Student: The target is a tail assembly chaperone from Streptomyces. Its sequence is: MTYTTTTEYGTWCNRVNAYSTSPDADVLDFINGGDNDWQTRLAESGALELIQAEYREAINDALPDSVSLSGDQFIGPAEPNEGEFADYPTDEYGSLDFKAIVEDIDLAPIVERNEPLTLEEIGRWEMKSTAKHPAKVASMAMSRAKLKPYTYLPHPDSKRPQAIYLKGPVLEALAKRPGKGARTDRETA

The starting design is a minibinder of 64 residues: MSDPRRLEVDDSIPEELSEKFSKLEQVLIKIIARFIARIFRGSEKLSEDITPIELAAAFVEALR

Folding the sequences together gives this model.
Amino acid sequence: MTYTTTTEYGTWCNRVNAYSTSPDADVLDFINGGDNDWQTRLAESGALELIQAEYREAINDALPDSVSLSGDQFIGPAEPNEGEFADYPTDEYGSLDFKAIVEDIDLAPIVERNEPLTLEEIGRWEMKSTAKHPAKVASMAMSRAKLKPYTYLPHPDSKRPQAIYLKGPVLEALAKRPGKGARTDRETA
Amino acid sequence: MSDPRRLEVDDSIPEELSEKFSKLEQVLIKIIARFIARIFRGSEKLSEDITPIELAAAFVEALR
């Protein structure tokens, strides 16, 4: 026997999904001075769906093994085993305090690993390349790791969009390179 | 010769905004602000009177 309850996460997901399929340009035109191109690019980037997926994973990782977030609801046993929730926030009857669990999640890693990066930033700052063309160095590294761009966003100096990668996958790809797993303590020019 | 510096977004959420938004909404604001900053990188369209965090907060409020 299981129970379910509606979550703040589920309410938020419903609003994000409605916006992603029919952006409310009128609300944002006032703020943006009538230029809604960034709203379209944000919606097309998949950033909102990315954040939804990140929240779902973080919440599921924070729940007891017998409890899950399914869609927008928590599902768990009506009669949990003795001590099953001992390490979790509960009320006086042993029911989980889902608000407390979600509010206690450390969400900083979600922000950090989903930092959008350009190839130049990857080459210059994550790979610490001093090469003449750090974006080319990064492009080769991403290709060798078989890491595809997450999305494409406007380039400040070109009409062609620039590839955007997410920091988490980038760092994982860089950590797996042959000969790059070790750091030297020496600085070289 | 444009500055190739790492794009840094001040993700400090002002106190009045932090009281207005849930913890989940604040993370959404931070991530969206980073995407906004790259969309507007080097653009004068994002006025001097609004930051990526403030625009992201307005966007998230509109989603409510």

What is its site like?

Tutor: It is mostly helical, with nonpolar target residues such as Trp38, Leu42, Leu48 and Ile51 bordered by the acidic Glu115 and Glu121. The binder lies against it mainly through its second and third helices. All structures and outcomes here are computed predictions, untested by experiment.

Student: I'll call the best design so far the reference. Binder Phe35, in the second helix, rests against target Ser45, Ala47 and Pro116. What happens to predicted binding with Phe35Asn?

Tutor: It probably deteriorates sharply, and the model finds no reliable placement for the binder. A small polar amide presumably cannot replace a large ring on this mostly nonpolar patch. Phe35 stays.

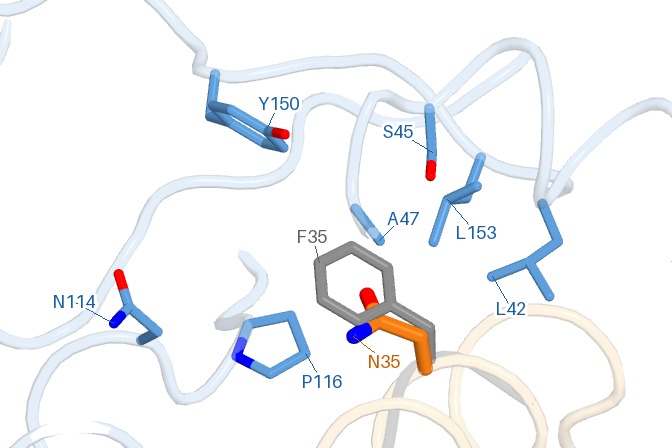
Phe35Asn is overlaid on the reference pose, with the old side chain gray, the new one orange, and target residues including Ser45, Ala47 and Pro116 blue. Here and below, any dashes link polar atoms that lie close in one sampled model; only those that persist from model to model count as bonds in the text.

Student: Binder Phe59, in the third helix, touches target Tyr19, Leu28, Trp38, Leu42 and Leu48. Is Phe59Trp harmful or helpful?

Tutor: Neither, the prediction suggests, so it is not kept. Tryptophan retains target Trp38, Leu42 and Leu48 and trades the others for Gln39, while binder Arg64 gains a backbone hydrogen bond to target Arg15. There seems to be room for a larger ring, but no reward.

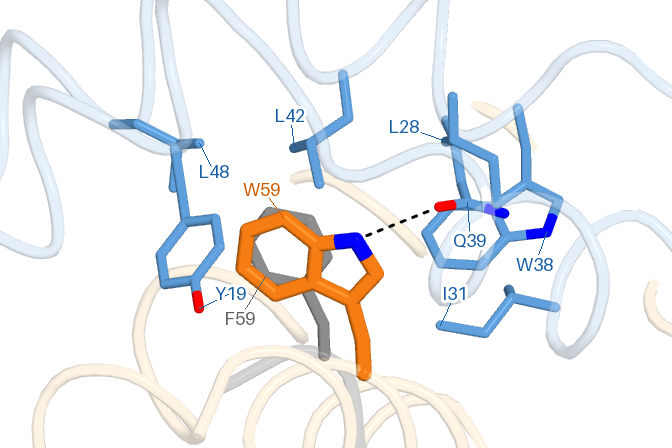
Phe59Trp is shown with target Tyr19, Trp38, Gln39, Leu42 and Leu48.

Student: Binder Leu28, in the second helix, meets target Trp12 and Ile51. Could Leu28Gln boost the predicted affinity?

Tutor: Yes, it likely does, and this becomes the reference. Glutamine hydrogen-bonds to target Trp12, lies against both Trp12 and Tyr55, and makes a backbone hydrogen bond to Tyr55. Binder Leu24 and Ile32 also pick up target Leu107 and Ile51, respectively. The amide may help by adding polar bonding while still packing.

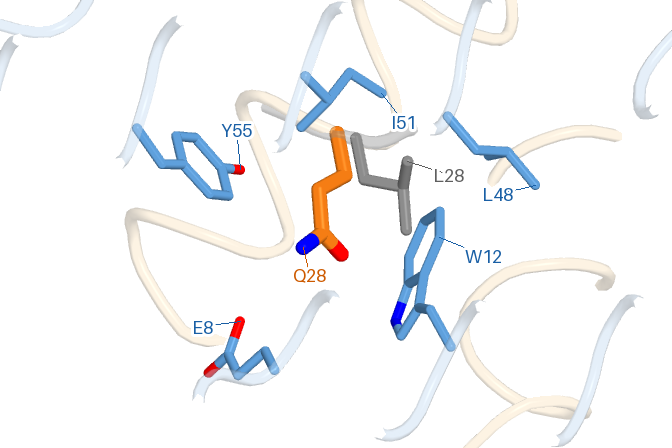
Leu28Gln is shown with target Trp12, Ile51 and Tyr55.

Student: Binder Phe35 now also reaches target Leu50 and Tyr150, and Ile39, a turn along the helix, contacts target Trp38, Arg41, Leu42 and Leu153. Does Phe35Asn/Ile39Ser bring stronger predicted binding than the reference?

Tutor: No, computed binding weakens greatly, with no trustworthy pose, and the pair is dropped. Making both hydrophobic side chains small and polar probably strips away buried surface. Phe35Asn is already damaging alone, so the share due to Ile39Ser is unknown.

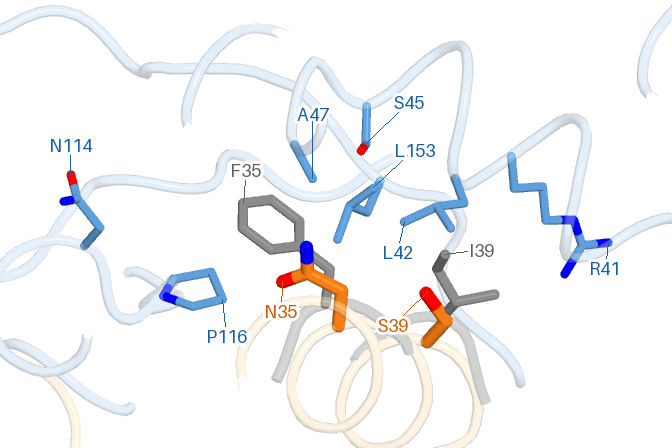
Phe35Asn/Ile39Ser is overlaid on the reference pose near target Arg41, Leu42, Pro116 and Leu153.

Student: In this reference, binder Phe59 sits against target Trp38, Leu42 and Leu48. Does Phe59Leu favour modelled binding or disfavour it?

Tutor: Neither, it seems, so Phe59 remains. Leucine touches target Tyr19 and Leu28 instead, and binder Glu25 no longer sits near the like charge of target Glu8. These changes may offset the loss of the ring.

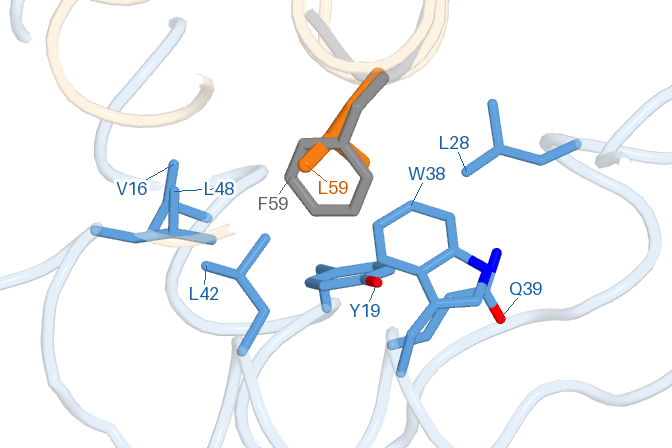
Phe59Leu is shown with target Tyr19, Leu28, Trp38 and Leu42.

Student: So the reference still has Glu25, in its second helix, close to target Glu8. What happens to predicted binding with Glu25Leu?

Tutor: It probably improves, giving a new reference. Leucine contacts target Val16, and the binder shifts. Its Leu24 and Val27 gain target Ile51, and its Gln28 hydrogen-bonds to the backbone of target Leu48. Leu24 gives up target Val102, Leu107 and a backbone hydrogen bond to Tyr55. Relief of charge repulsion, the new seating, or both could explain the gain.

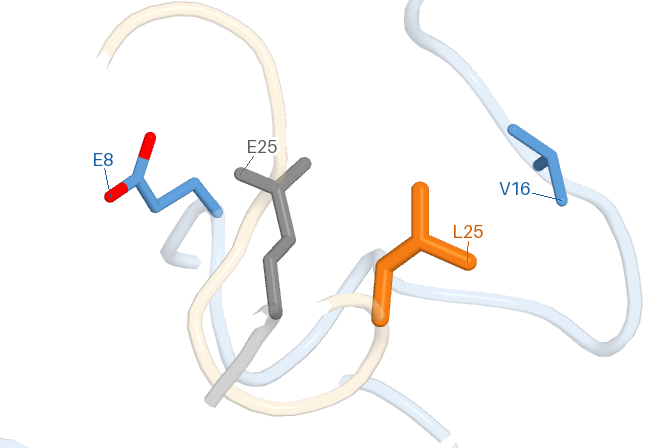
Glu25Leu is shown with target Glu8 and Val16.

Student: Binder Ser47, in the loop between the second and third helices, has no consistent target contact. Is Ser47Pro harmful or helpful?

Tutor: Very harmful here, by the prediction, and it is set aside. No dependable pose emerges. Contacts don't explain this, though proline restricts the backbone and might alter how the loop positions the helices.

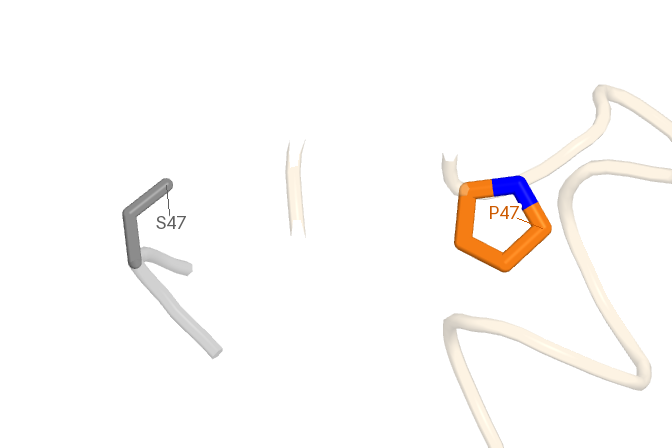
Ser47Pro is overlaid on the reference pose, with no target residue near enough to draw.

Student: Binder Lys20, in the first helix, leans on target Thr21. Could Lys20Arg boost the predicted affinity?

Tutor: No, it likely stays level, and lysine is retained. Arginine meets target Tyr19, while binder Ile50 loses target Val27 and binder Glu61 loses Tyr19. One long, positive side chain apparently stands in for another.

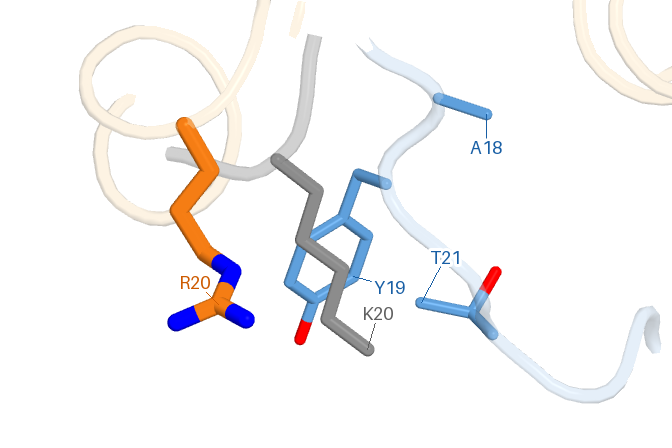
Lys20Arg is shown with target Ala18, Tyr19 and Thr21.

Student: Since the shift, binder Phe59 contacts target Trp38, Gln39, Leu42 and Ala43. Does Phe59Leu bring stronger modelled binding than this reference?

Tutor: No, predicted binding weakens severely and the binder cannot be placed with confidence, so Phe59 stays. The same mutation is neutral in the earlier setting, which suggests that the shifted pose depends more on the large ring. Tolerance need not transfer between backgrounds.

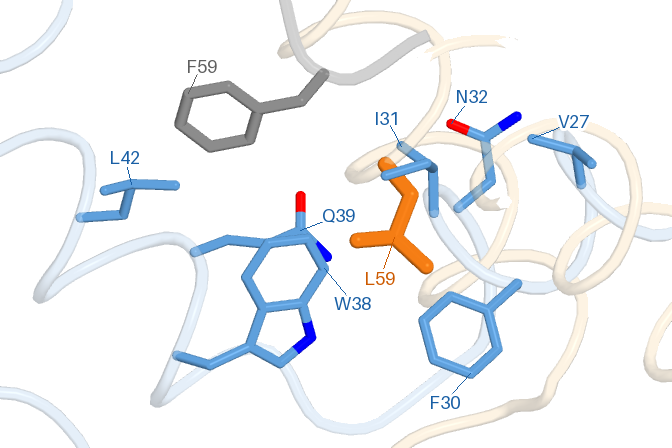
Phe59Leu is overlaid on the reference pose near target Trp38, Gln39 and Leu42.

Student: Binder Gln28 touches target Leu48 and Ile51 and hydrogen-bonds to the Leu48 backbone. Does Gln28Ile favour predicted binding or disfavour it?

Tutor: It strongly disfavours it, leaving the pose uncertain, and Gln28 is kept. Isoleucine's branched side chain cannot donate that hydrogen bond. Since glutamine also outranks leucine, this position seems to prefer an amide to plain hydrocarbon.

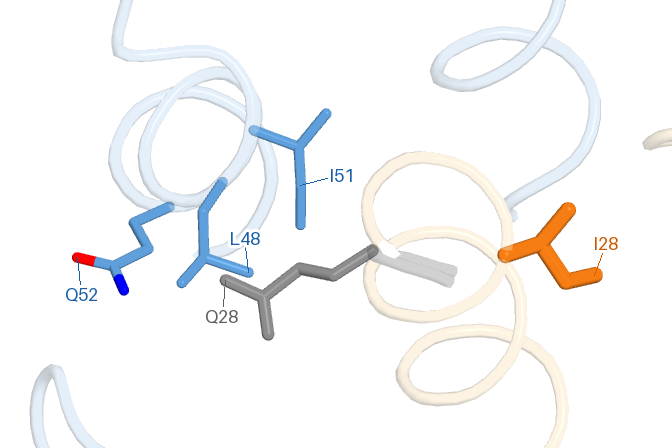
Gln28Ile is overlaid on the reference pose near target Leu48, Ile51 and Gln52.

Student: Pro4, in the binder's opening loop, only grazes target Arg124 and Trp125. What happens to computed binding with Pro4Tyr?

Tutor: It probably deteriorates a great deal, so proline stays. Tyrosine meets target Glu120 and the binder moves, its Leu24 and Val27 losing target Ile51 and its Gln28 losing the bond to target Leu48. A new contact at the edge seems to come at the expense of central ones.

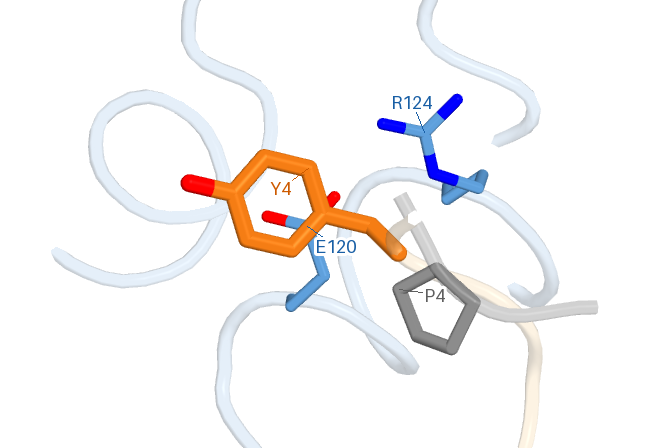
Pro4Tyr is shown with target Glu120 and Arg124.

Student: Back at binder Lys20, beside target Thr21, is Lys20Glu harmful or helpful?

Tutor: Markedly harmful in the model, with no credible pose, and it is rejected. As arginine is tolerated, positive charge may matter here, although the lysine has no salt bridge to the target that would explain it.

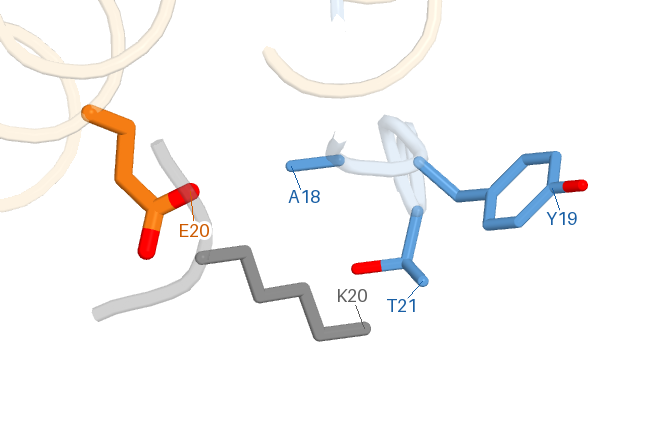
Lys20Glu is overlaid on the reference pose near target Ala18, Tyr19 and Thr21.

Student: Binder Phe35 now nestles among target Leu42, Ala47, Leu50, Pro116, Tyr150 and Leu153. Could Phe35Ile boost the predicted affinity?

Tutor: No, it likely reduces it greatly, and the reference stands. Isoleucine keeps only target Leu42, Ala47 and Pro116. The pose shifts, with binder Leu24 gaining target Val102 and Leu107, and binder Leu25 gaining Trp12. The same central contacts vanish as with Pro4Tyr. Isoleucine is hydrophobic but probably too short to fill the pocket.

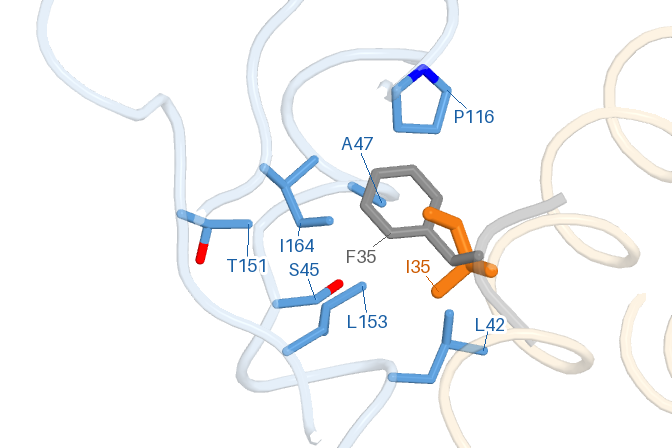
Phe35Ile is shown with target Leu42, Ala47, Pro116 and Leu153.

Student: Does Phe35Met, replacing the ring in that same pocket, bring stronger predicted binding than the reference?

Tutor: No, it is expected to be much weaker, and no settled pose appears. Phe35 stays. Methionine is nonpolar but flexible, and together with asparagine and isoleucine it suggests that the pocket needs the ring's size and flat shape.

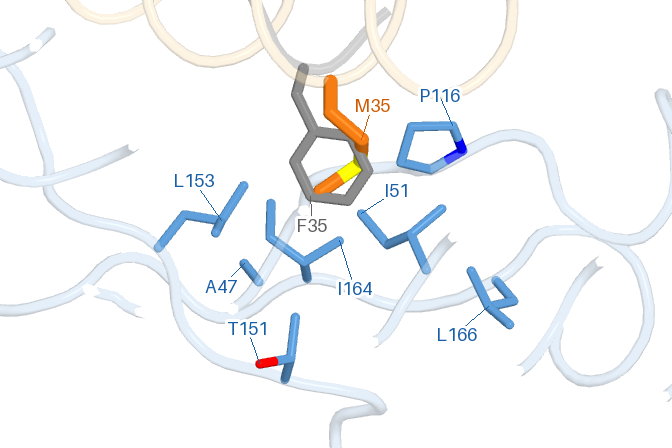
Phe35Met is overlaid on the reference pose near target Ala47, Pro116, Leu153 and Ile164.

Student: Binder Leu55, in the third helix, lies against target Phe30, Ile31 and Trp38. Does Leu55Asp favour modelled binding or disfavour it?

Tutor: It disfavours it heavily and is discarded. Aspartate makes no lasting contact and the binder shifts. Its Phe40 and Ile50 both lose target Phe30, and Ile50 also loses target Val27. Burying a charge against this oily patch is probably too costly.

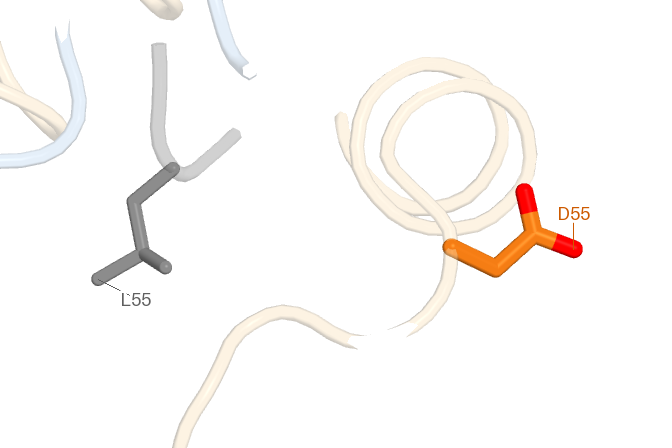
Leu55Asp is shown with the old binder laid onto the new pose and no target residue near enough to draw.

Student: Binder Leu25 touches target Val16, while binder Ser47 still has no regular partner. What happens to predicted binding with Leu25Glu/Ser47Pro?

Tutor: It probably improves, and both mutations are carried forward. Glu25 just brushes target Tyr19, and Pro47 rests on target Phe30. Binder Val60 and Glu61 lose target Leu48 and Tyr19, respectively. Earlier steps would argue against either mutation alone, so their effects appear to depend on each other. Perhaps proline can settle on Phe30 only with the seating that Glu25 allows, but the contacts don't establish that.

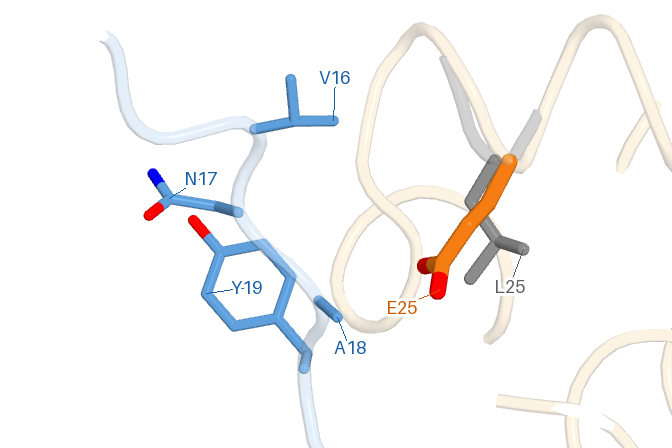
Leu25Glu is shown with target Val16, Asn17, Ala18 and Tyr19.

Student: Which design ranks best overall?

Tutor: The one from that step. It differs from the start by Leu28Gln/Ser47Pro, ranks far above it, and has a confidently predicted interface. Its sequence is: MSDPRRLEVDDSIPEELSEKFSKLEQVQIKIIARFIARIFRGSEKLPEDITPIELAAAFVEALR

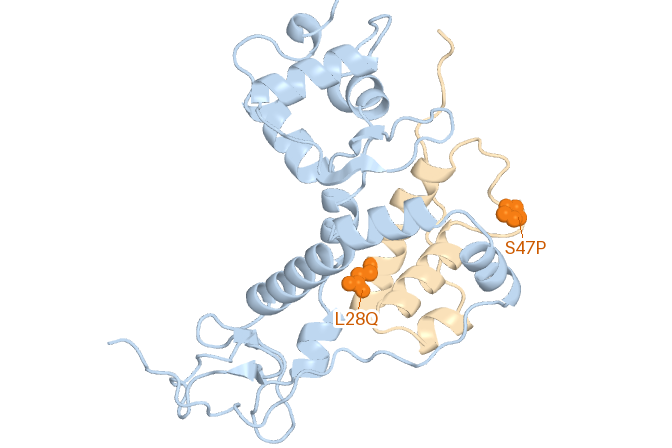
The whole final complex is shown with the target pale blue, the binder pale orange, and the side chains changed by Leu28Gln/Ser47Pro as orange spheres.

Student: So what does this target want from a binder?

Tutor: The predictions favour a hydrophobic face with well-fitted shapes. That means phenylalanine at binder position 35, in the pocket around target Leu42, Pro116 and Tyr150; a nonpolar residue such as leucine at 55, against target Phe30, Ile31 and Trp38; and a large aromatic at 59, beside target Trp38 and Leu42. Binder Ile31 and Ile39 extend that face, and Arg38 and Arg41 form salt bridges with the target's acidic border, though none of these is tested alone.

They also favour glutamine at binder position 28 for its hydrogen bond, a positive side chain at 20, proline at 4, and proline at 47 when paired with Glu25. They argue against shrinking the aromatic anchors, putting polar or charged groups at 35 or 55, reversing the charge at 20, and assuming that a mutation behaves the same once the rest of the binder changes.